# A minibinder for a bacterial polymerase nucleotidyl transferase domain

The target is a bacterial polymerase nucleotidyl transferase domain-containing protein.

Target sequence: MSAVPTLESEAIAKLCRAHGVSRLVIFGSAVRGDWDPATSDLDFLVEFHPSTPSLFGAYFNLKDGLEQLLGSPVDLVMARAMENPYFADSVAENSRVMYAA

Starting binder sequence: MPGLSEEEKKYLKEVLRGFLEELERAPENLKKSIKTLEAEVRKIAANSDGMSNTLQEYILVAYTASVQAVKAAIKGDIRALELQIEALKKEIQ

Predicted structure:
Amino acid sequence: MSAVPTLESEAIAKLCRAHGVSRLVIFGSAVRGDWDPATSDLDFLVEFHPSTPSLFGAYFNLKDGLEQLLGSPVDLVMARAMENPYFADSVAENSRVMYAA
Amino acid sequence: MPGLSEEEKKYLKEVLRGFLEELERAPENLKKSIKTLEAEVRKIAANSDGMSNTLQEYILVAYTASVQAVKAAIKGDIRALELQIEALKKEIQ
């Protein structure tokens, strides 16, 4: 049995719609299968709609909302931050789309 | 820095210099650097009335890239941290 929390797709979608998210992708240890509930964050990439009115608010409210929903620390990463060549291949190999609008 | 006024560029460089200082001092505080970076961005956000979304995006991109670099360094892979330090130095000159 995986130790990764069950990811409720409708509850995640509701949070994403509330905060102007265009795309949310889970990556890292939760996808690889080596996630440790004692030490691991849940890692997400996020893209927001260009029209999102307060990007700081959207970002932190989504991060905090996901932490409350999932019961684990969440590392919420702007997708453009991972365009760095060092990270790009790793994310592509170990990711799953959770929400797309 | 497309889409930013000269005043916004100056402010962004000041913010990025703060991130750089934390990254460079991190050997004793490596595990705490993520919390420090988050506290700084939440403080910036709390004082961000009137800040353009373009500037907010630059700050959030740099912040989340810096968190990822520190997490990689904690796992014993300092290459990502070195790259982010150099990227920040380029942005502030």
């Amino acid at each position: 049995m995986s130790a990764v929390p069950t990811l409720e797709s409708e509850a995640i979608a509701k949070l994403c719609r509330a905060h102007g998210v265009s795309r949310l992708v889970i990556f890292g240890s939760a996808v690889r299968g080596d996630w440790d509930p004692a030490t691991s964050d849940l890692d997400f990439l996020v893209e927001f709609h260009p029209s999102t009115p307060s990007l700081f608010g959207a970002y932190f409210n989504l991060k905090d909302g996901l932490e409350q929903l999932l019961g684990s620390p969440v590392d919420l990463v702007m997708a453009r931050a991972m365009e760095n060549p060092y990270f790009a291949d790793s994310v592509a190999e170990n990711s799953r789309v959770m929400y797309a609008a | 820095m497309p889409g930013l006024s000269e005043e916004e560029k100056k402010y962004l460089k000041e913010v990025l210099r703060g991130f750089l200082e934390e990254l460079e001092r991190a050997p004793e505080n490596l595990k705490k650097s993520i919390k420090t970076l988050e506290a700084e961005v939440r403080k910036i956000a709390a004082n961000s009335d009137g800040m353009s979304n373009t500037l907010q995006e630059y700050i959030l991109v740099a912040y989340t890239a810096s968190v990822q670099a520190v997490k990689a360094a904690i796992k014993g892979d300092i290459r990502a941290l070195e790259l982010q330090i150099e990227a920040l130095k380029k942005e502030i000159q």

Each effect described here is computed from a predicted structure of the complex, and nothing is measured.

## The hydrophobic patch around target Phe56

Trial 1 makes the substitution L60Y in binder helix 3, and computed binding goes far down. The original leucine nestles among target Leu55, Phe56, Tyr59 and Met78. With tyrosine, the binder can no longer be placed reliably on the target, so its new contacts are unknown. A rigid ring with a polar tip is probably a poor fit for this hydrophobic site.

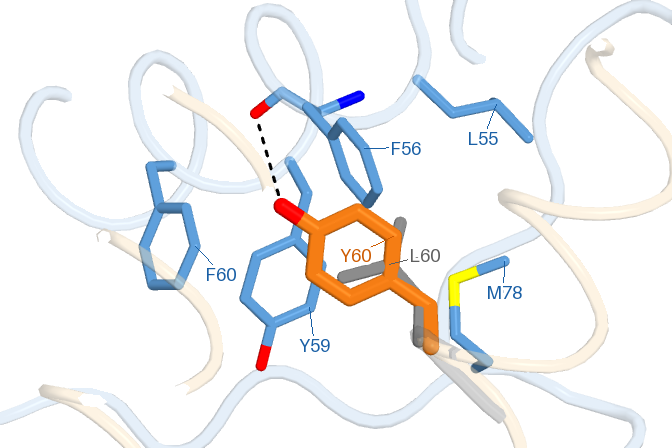
L60Y is shown with the old side chain in gray, the new one in orange, and target Leu55, Phe56, Tyr59, Phe60 and Met78 in blue. Here and below, any dashes link polar atoms that lie close in one sampled model; the description keeps to bonds found in a majority of the models.

Trial 2 places S48I in the binder loop between helices 2 and 3, and the design ranks far higher than the start. Serine and isoleucine both touch target Phe56, so the partner is unchanged. The likely gain is that a branched hydrocarbon covers the aromatic ring better than a small polar side chain does. This design becomes the current lead.

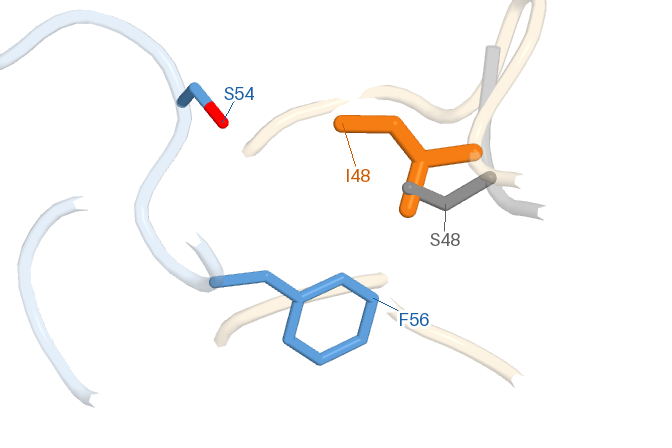
S48I is shown beside target Ser54 and Phe56.

Trial 3 combines I44M in helix 2 with N53F at the start of helix 3, and it scores below the current lead. Binder Met44 touches target Phe56, as the isoleucine does. Binder Asn53 hydrogen-bonds to the backbone of target Thr52, Ser54 and Leu55, whereas phenylalanine gives up those bonds and lies against target His49, Pro50 and Leu55. That exchange is a plausible cause, but contacts also shift elsewhere, and the effects of the two substitutions cannot be separated.

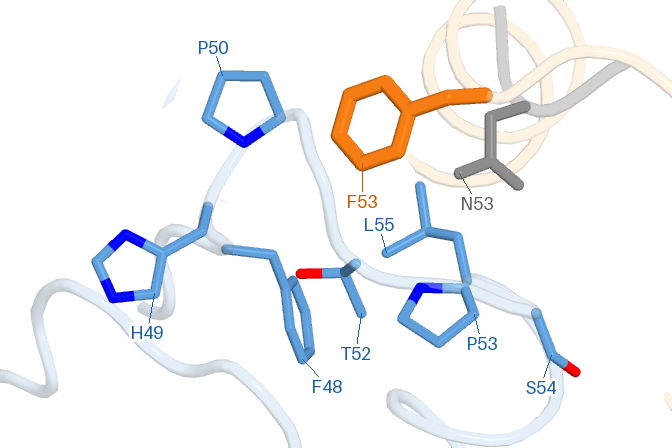
N53F is shown with nearby target residues, including His49, Pro50, Thr52, Ser54 and Leu55.

## Binder helix 3 and its neighbours

Trial 4 pairs E57D in helix 3 with R79K in helix 4, and the modelled interaction gets stronger. The shorter binder Asp57 keeps the salt bridge to target Arg80 but no longer reaches target Leu55. Binder Lys79 only grazes target Tyr86, against which the arginine rests, and binder Gln68 loses touch with target Phe87. These losses do not explain the improvement, and neither substitution can take the credit alone. Both join S48I in the current lead.

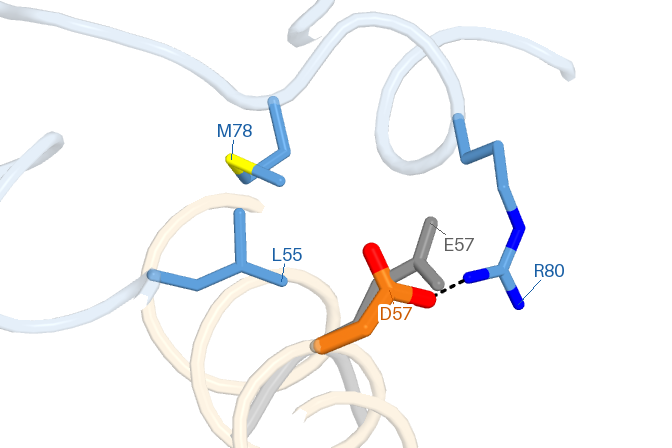
E57D is shown with target Leu55, Met78 and Arg80.

In trial 5, S52T in the loop and Q56M in helix 3 are together predicted to be neutral. Binder position 52 makes no lasting contact with the target as either serine or threonine. Binder Gln56 hydrogen-bonds to the backbone of target Leu55 and Phe56, while methionine makes only nonpolar contact with the same residues. The current lead is kept.

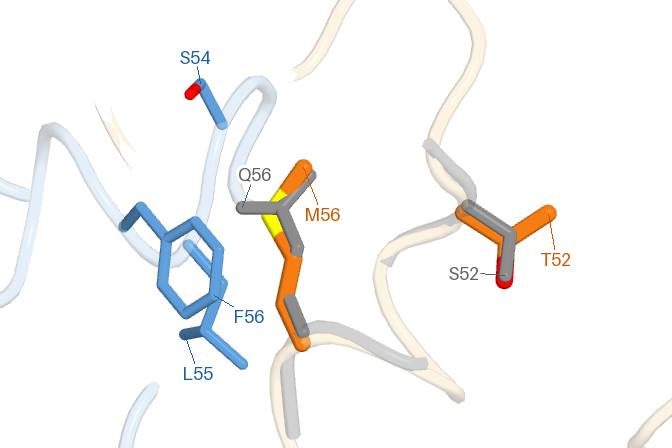
Q56M and S52T are shown near target Ser54, Leu55 and Phe56.

Trial 6 introduces Q68R farther along helix 3, and the design ranks far lower. Binder Gln68 hydrogen-bonds to target Asp75 and lies against target Val77 and Met82. Arginine instead touches target Phe27, Val77 and Phe87 and forms salt bridges with target Asp43 and Asp75. Meanwhile, binder Lys71 loses its own bridge to Asp43. The arginine may be competing for acidic partners that the lysine already serves, in which case its new salt bridges need not be a net gain.

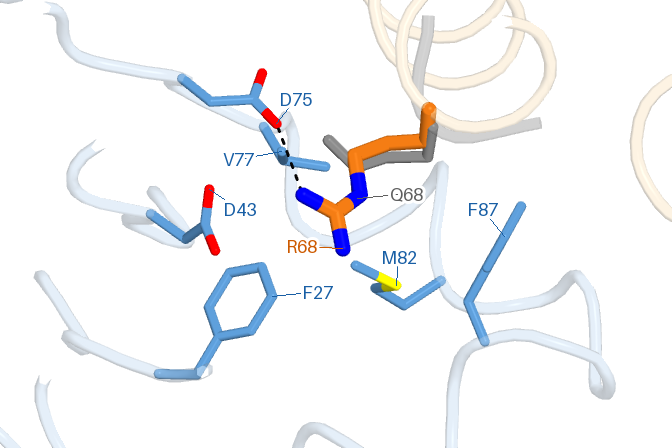
Q68R is shown among target Phe27, Asp43, Asp75, Val77, Met82 and Phe87.

With I48Y in the loop and A80L in helix 4, computed binding goes down in trial 7. Binder Tyr48 loses the isoleucine's contact with target Phe56 and finds no stable replacement. Binder Leu80 meets target Tyr86 and Phe87 just as alanine does, while binder Gln68 gains contact with Phe87 and loses its hydrogen bond to target Asp75. Uncovering Phe56 would be consistent with trial 2, although the added bulk at position 80 may also contribute.

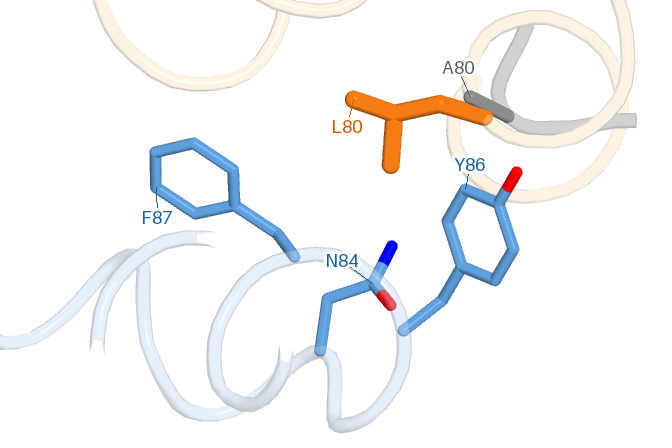
A80L is shown next to target Asn84, Tyr86 and Phe87.

Trial 8 tests Q56M alone, and it scores about level with the current lead. As in trial 5, hydrogen bonds to the backbone of target Leu55 and Phe56 give way to nonpolar contact with both residues. The two ways of occupying this site appear to be worth about the same. The binder retains Gln56.

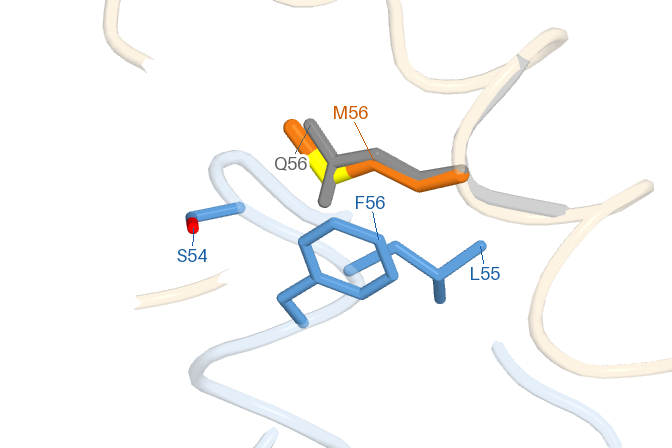
Q56M is shown with target Ser54, Leu55 and Phe56.

## From target Phe56 to the aspartate cluster

Trial 9 makes the loop substitution M51S, which is predicted to be strongly deleterious. Binder Met51 lies against target Phe56, and serine scarcely reaches the ring. The result mirrors trial 2: at both loop positions, a sizeable hydrophobic side chain does far better than serine, probably because it shields Phe56 from water.

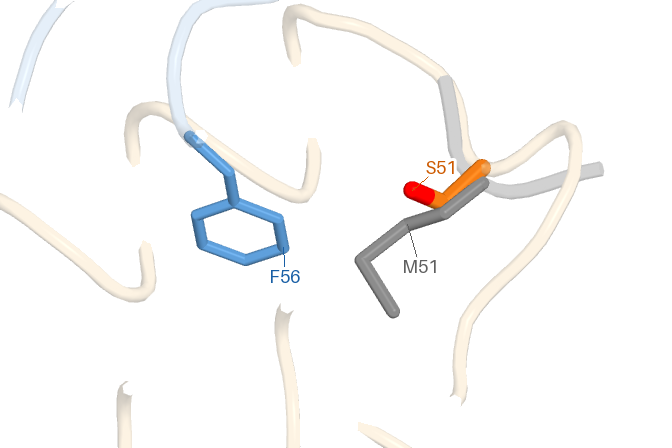
M51S is shown beside target Phe56.

In trial 10, A65V in the middle of helix 3 makes the modelled interaction much weaker. Binder Ala65 only brushes target Ala81, and valine makes fuller contact with it. One turn along the helix, however, binder Gln68 loses its hydrogen bond to target Asp75 and comes against target Phe87. The branched side chain may wedge into a space that suits only a methyl group, and valine is also less favourable than alanine within a helix.

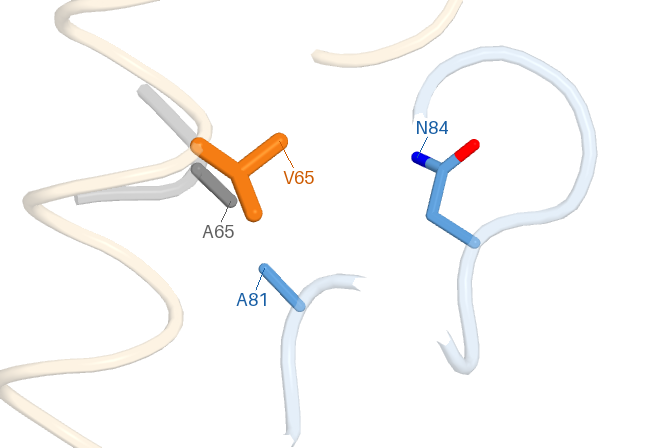
A65V is shown with target Ala81 and Asn84.

Trial 11 puts K71Y near the end of helix 3, and the design ranks lower. Binder Lys71 forms salt bridges with target Asp41, Asp43 and Asp75. Tyrosine hydrogen-bonds to Asp41 and still touches Asp75, but it carries no charge. A neutral hydroxyl is probably an incomplete replacement for a cation among clustered carboxylates.

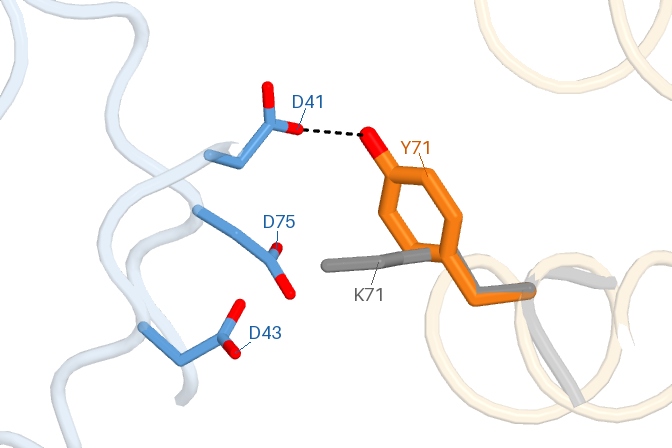
K71Y is shown with target Asp41, Asp43 and Asp75.

Trial 12 joins I48A in the loop with Q68R in helix 3, and computed binding goes down sharply. Binder Ala48 still touches target Phe56, though it has less surface to offer than isoleucine. Binder Arg68 again pairs with target Asp43 and Asp75, and binder Lys71 again loses Asp43. Since Q68R alone produces a large drop, this trial says little about alanine at position 48.

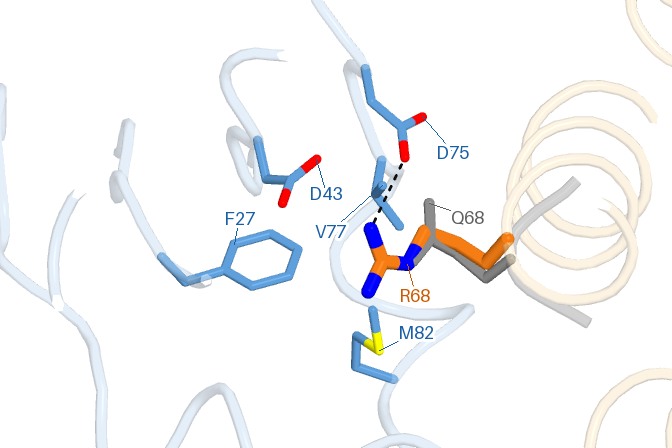
Q68R is shown with target Phe27, Asp43, Asp75, Val77 and Met82.

## The target-facing side of helix 3

Trial 13 carries N53F and Q68M, both in helix 3, and the pair is predicted to be deleterious. Binder Phe53 again exchanges backbone hydrogen bonds for contact with target His49, Pro50 and Leu55. Binder Met68 lies against target Met82 and Phe87 but lacks the glutamine's hydrogen bond to target Asp75, and the bridge from binder Lys71 to target Asp43 also disappears. Both substitutions remove polar contacts, so either could be responsible.

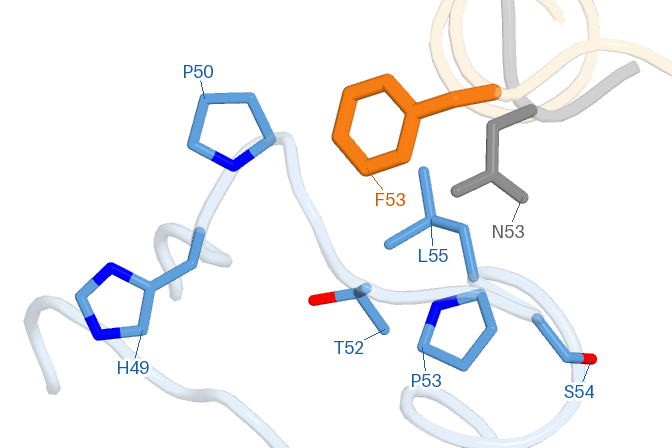
N53F is shown alongside target His49, Pro50, Thr52, Pro53, Ser54 and Leu55.

In trial 14, N53S scores far below the current lead. Binder Asn53 hydrogen-bonds to the backbone of target Thr52, Ser54 and Leu55, whereas serine makes only glancing contact with that stretch. Polarity alone seems insufficient, and the reach and geometry of the amide probably matter. The milder losses in the designs containing N53F suggest that a ring's new contacts may partly compensate, although those designs also carry other substitutions.

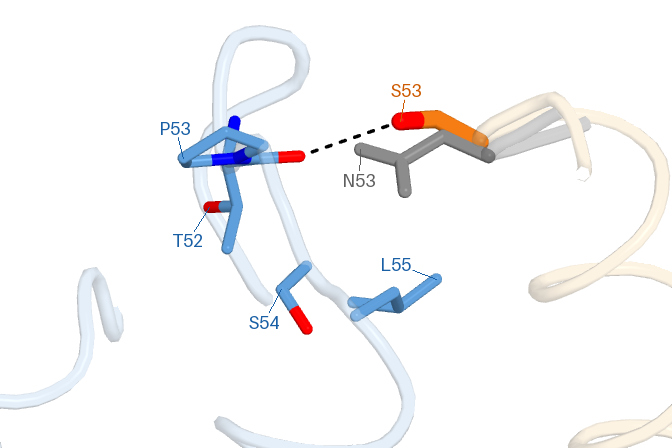
N53S is shown near target Thr52, Pro53, Ser54 and Leu55.

Trial 15 introduces L60K, and the modelled interaction gets far weaker. As with tyrosine at this position, the prediction yields no trustworthy arrangement of the complex from which to read contacts. Taking the leucine's place among target Leu55, Phe56, Tyr59 and Met78 would presumably mean burying a charge without a partner. Both results at position 60 point to a site that suits a nonpolar side chain of leucine's size.

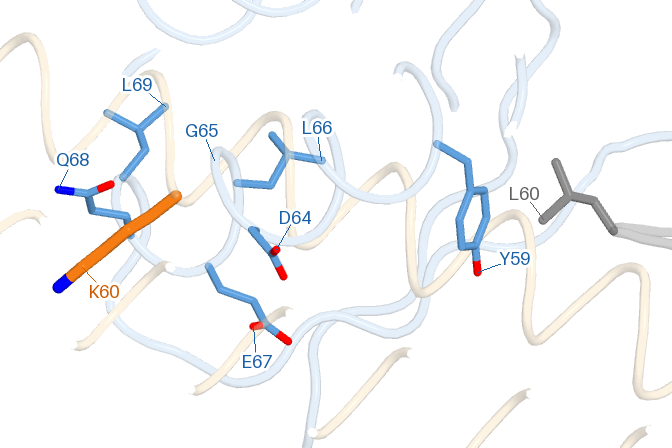
The L60K variant is laid onto the earlier design's pose, with target Tyr59 and Asp64 through Leu69 drawn.

Trial 16 combines the reversion D57E with Q68R, and the design ranks far lower. Binder Glu57 keeps the salt bridge to target Arg80 and regains contact with target Leu55. Binder Arg68 touches target Phe27, Val77 and Phe87, this time without salt bridges. Binder Lys71 still loses target Asp43, and binder Asp77 loses its hydrogen bond to target Tyr86. The reversion's share is unknown, but every design with Arg68 falls steeply and loses the same lysine bridge. This suggests that arginine unsettles the region whether or not it pairs with the aspartates itself.

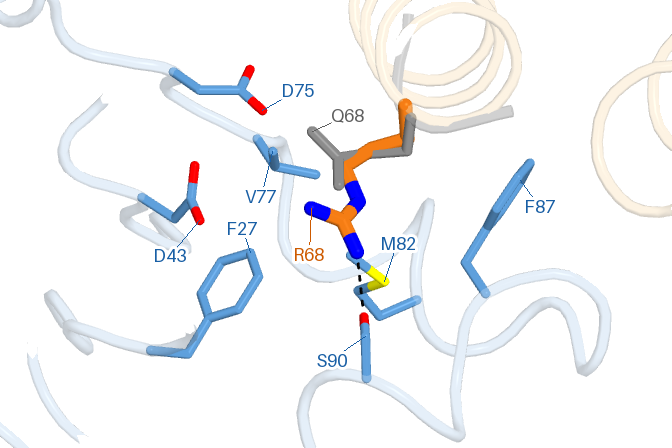
Q68R is shown amid target Phe27, Asp43, Asp75, Val77, Met82, Phe87 and Ser90.

## The interface as a whole

The best design is the one from trial 4, carrying S48I, E57D and R79K. It ranks far higher than the start, and its interface is predicted with confidence.

Final binder sequence: MPGLSEEEKKYLKEVLRGFLEELERAPENLKKSIKTLEAEVRKIAANIDGMSNTLQDYILVAYTASVQAVKAAIKGDIKALELQIEALKKEIQ

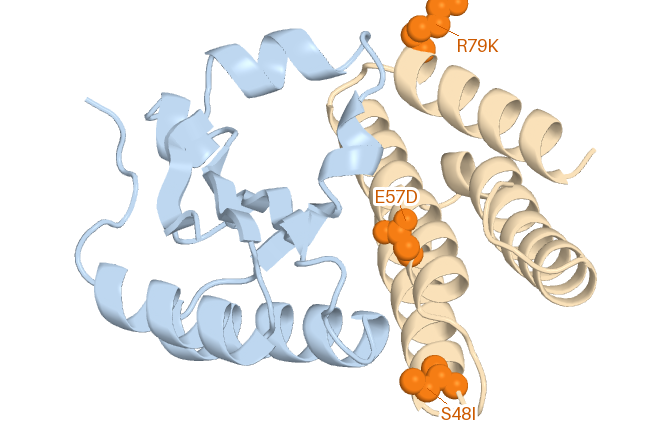
The final complex is shown with the target in pale blue, the binder in pale orange, and the side chains that differ from the start as orange spheres.

The predictions favor a binder that surrounds target Phe56 and its neighbours with well-fitted nonpolar side chains. Binder Leu60 sits at the centre of this patch, while Ile48 and Met51 cover the ring from the loop. Position 56 accepts either glutamine or methionine.

Around the patch, the predictions favor specific polar partners: asparagine at binder position 53 for the target backbone, and lysine at 71 for target Asp41, Asp43 and Asp75. Beside that lysine, glutamine at 68 supplies a hydrogen bond without adding charge. Binder Asp57, facing target Arg80, and binder Lys79 are favored as a pair, with their separate roles unresolved.

The predictions argue against tyrosine or lysine at binder position 60, serine at 48, 51 or 53, valine in place of the small Ala65, arginine at 68, and tyrosine at 71. Added contacts are no guarantee of stronger computed binding to this target, especially when they come at the expense of existing hydrogen bonds and salt bridges.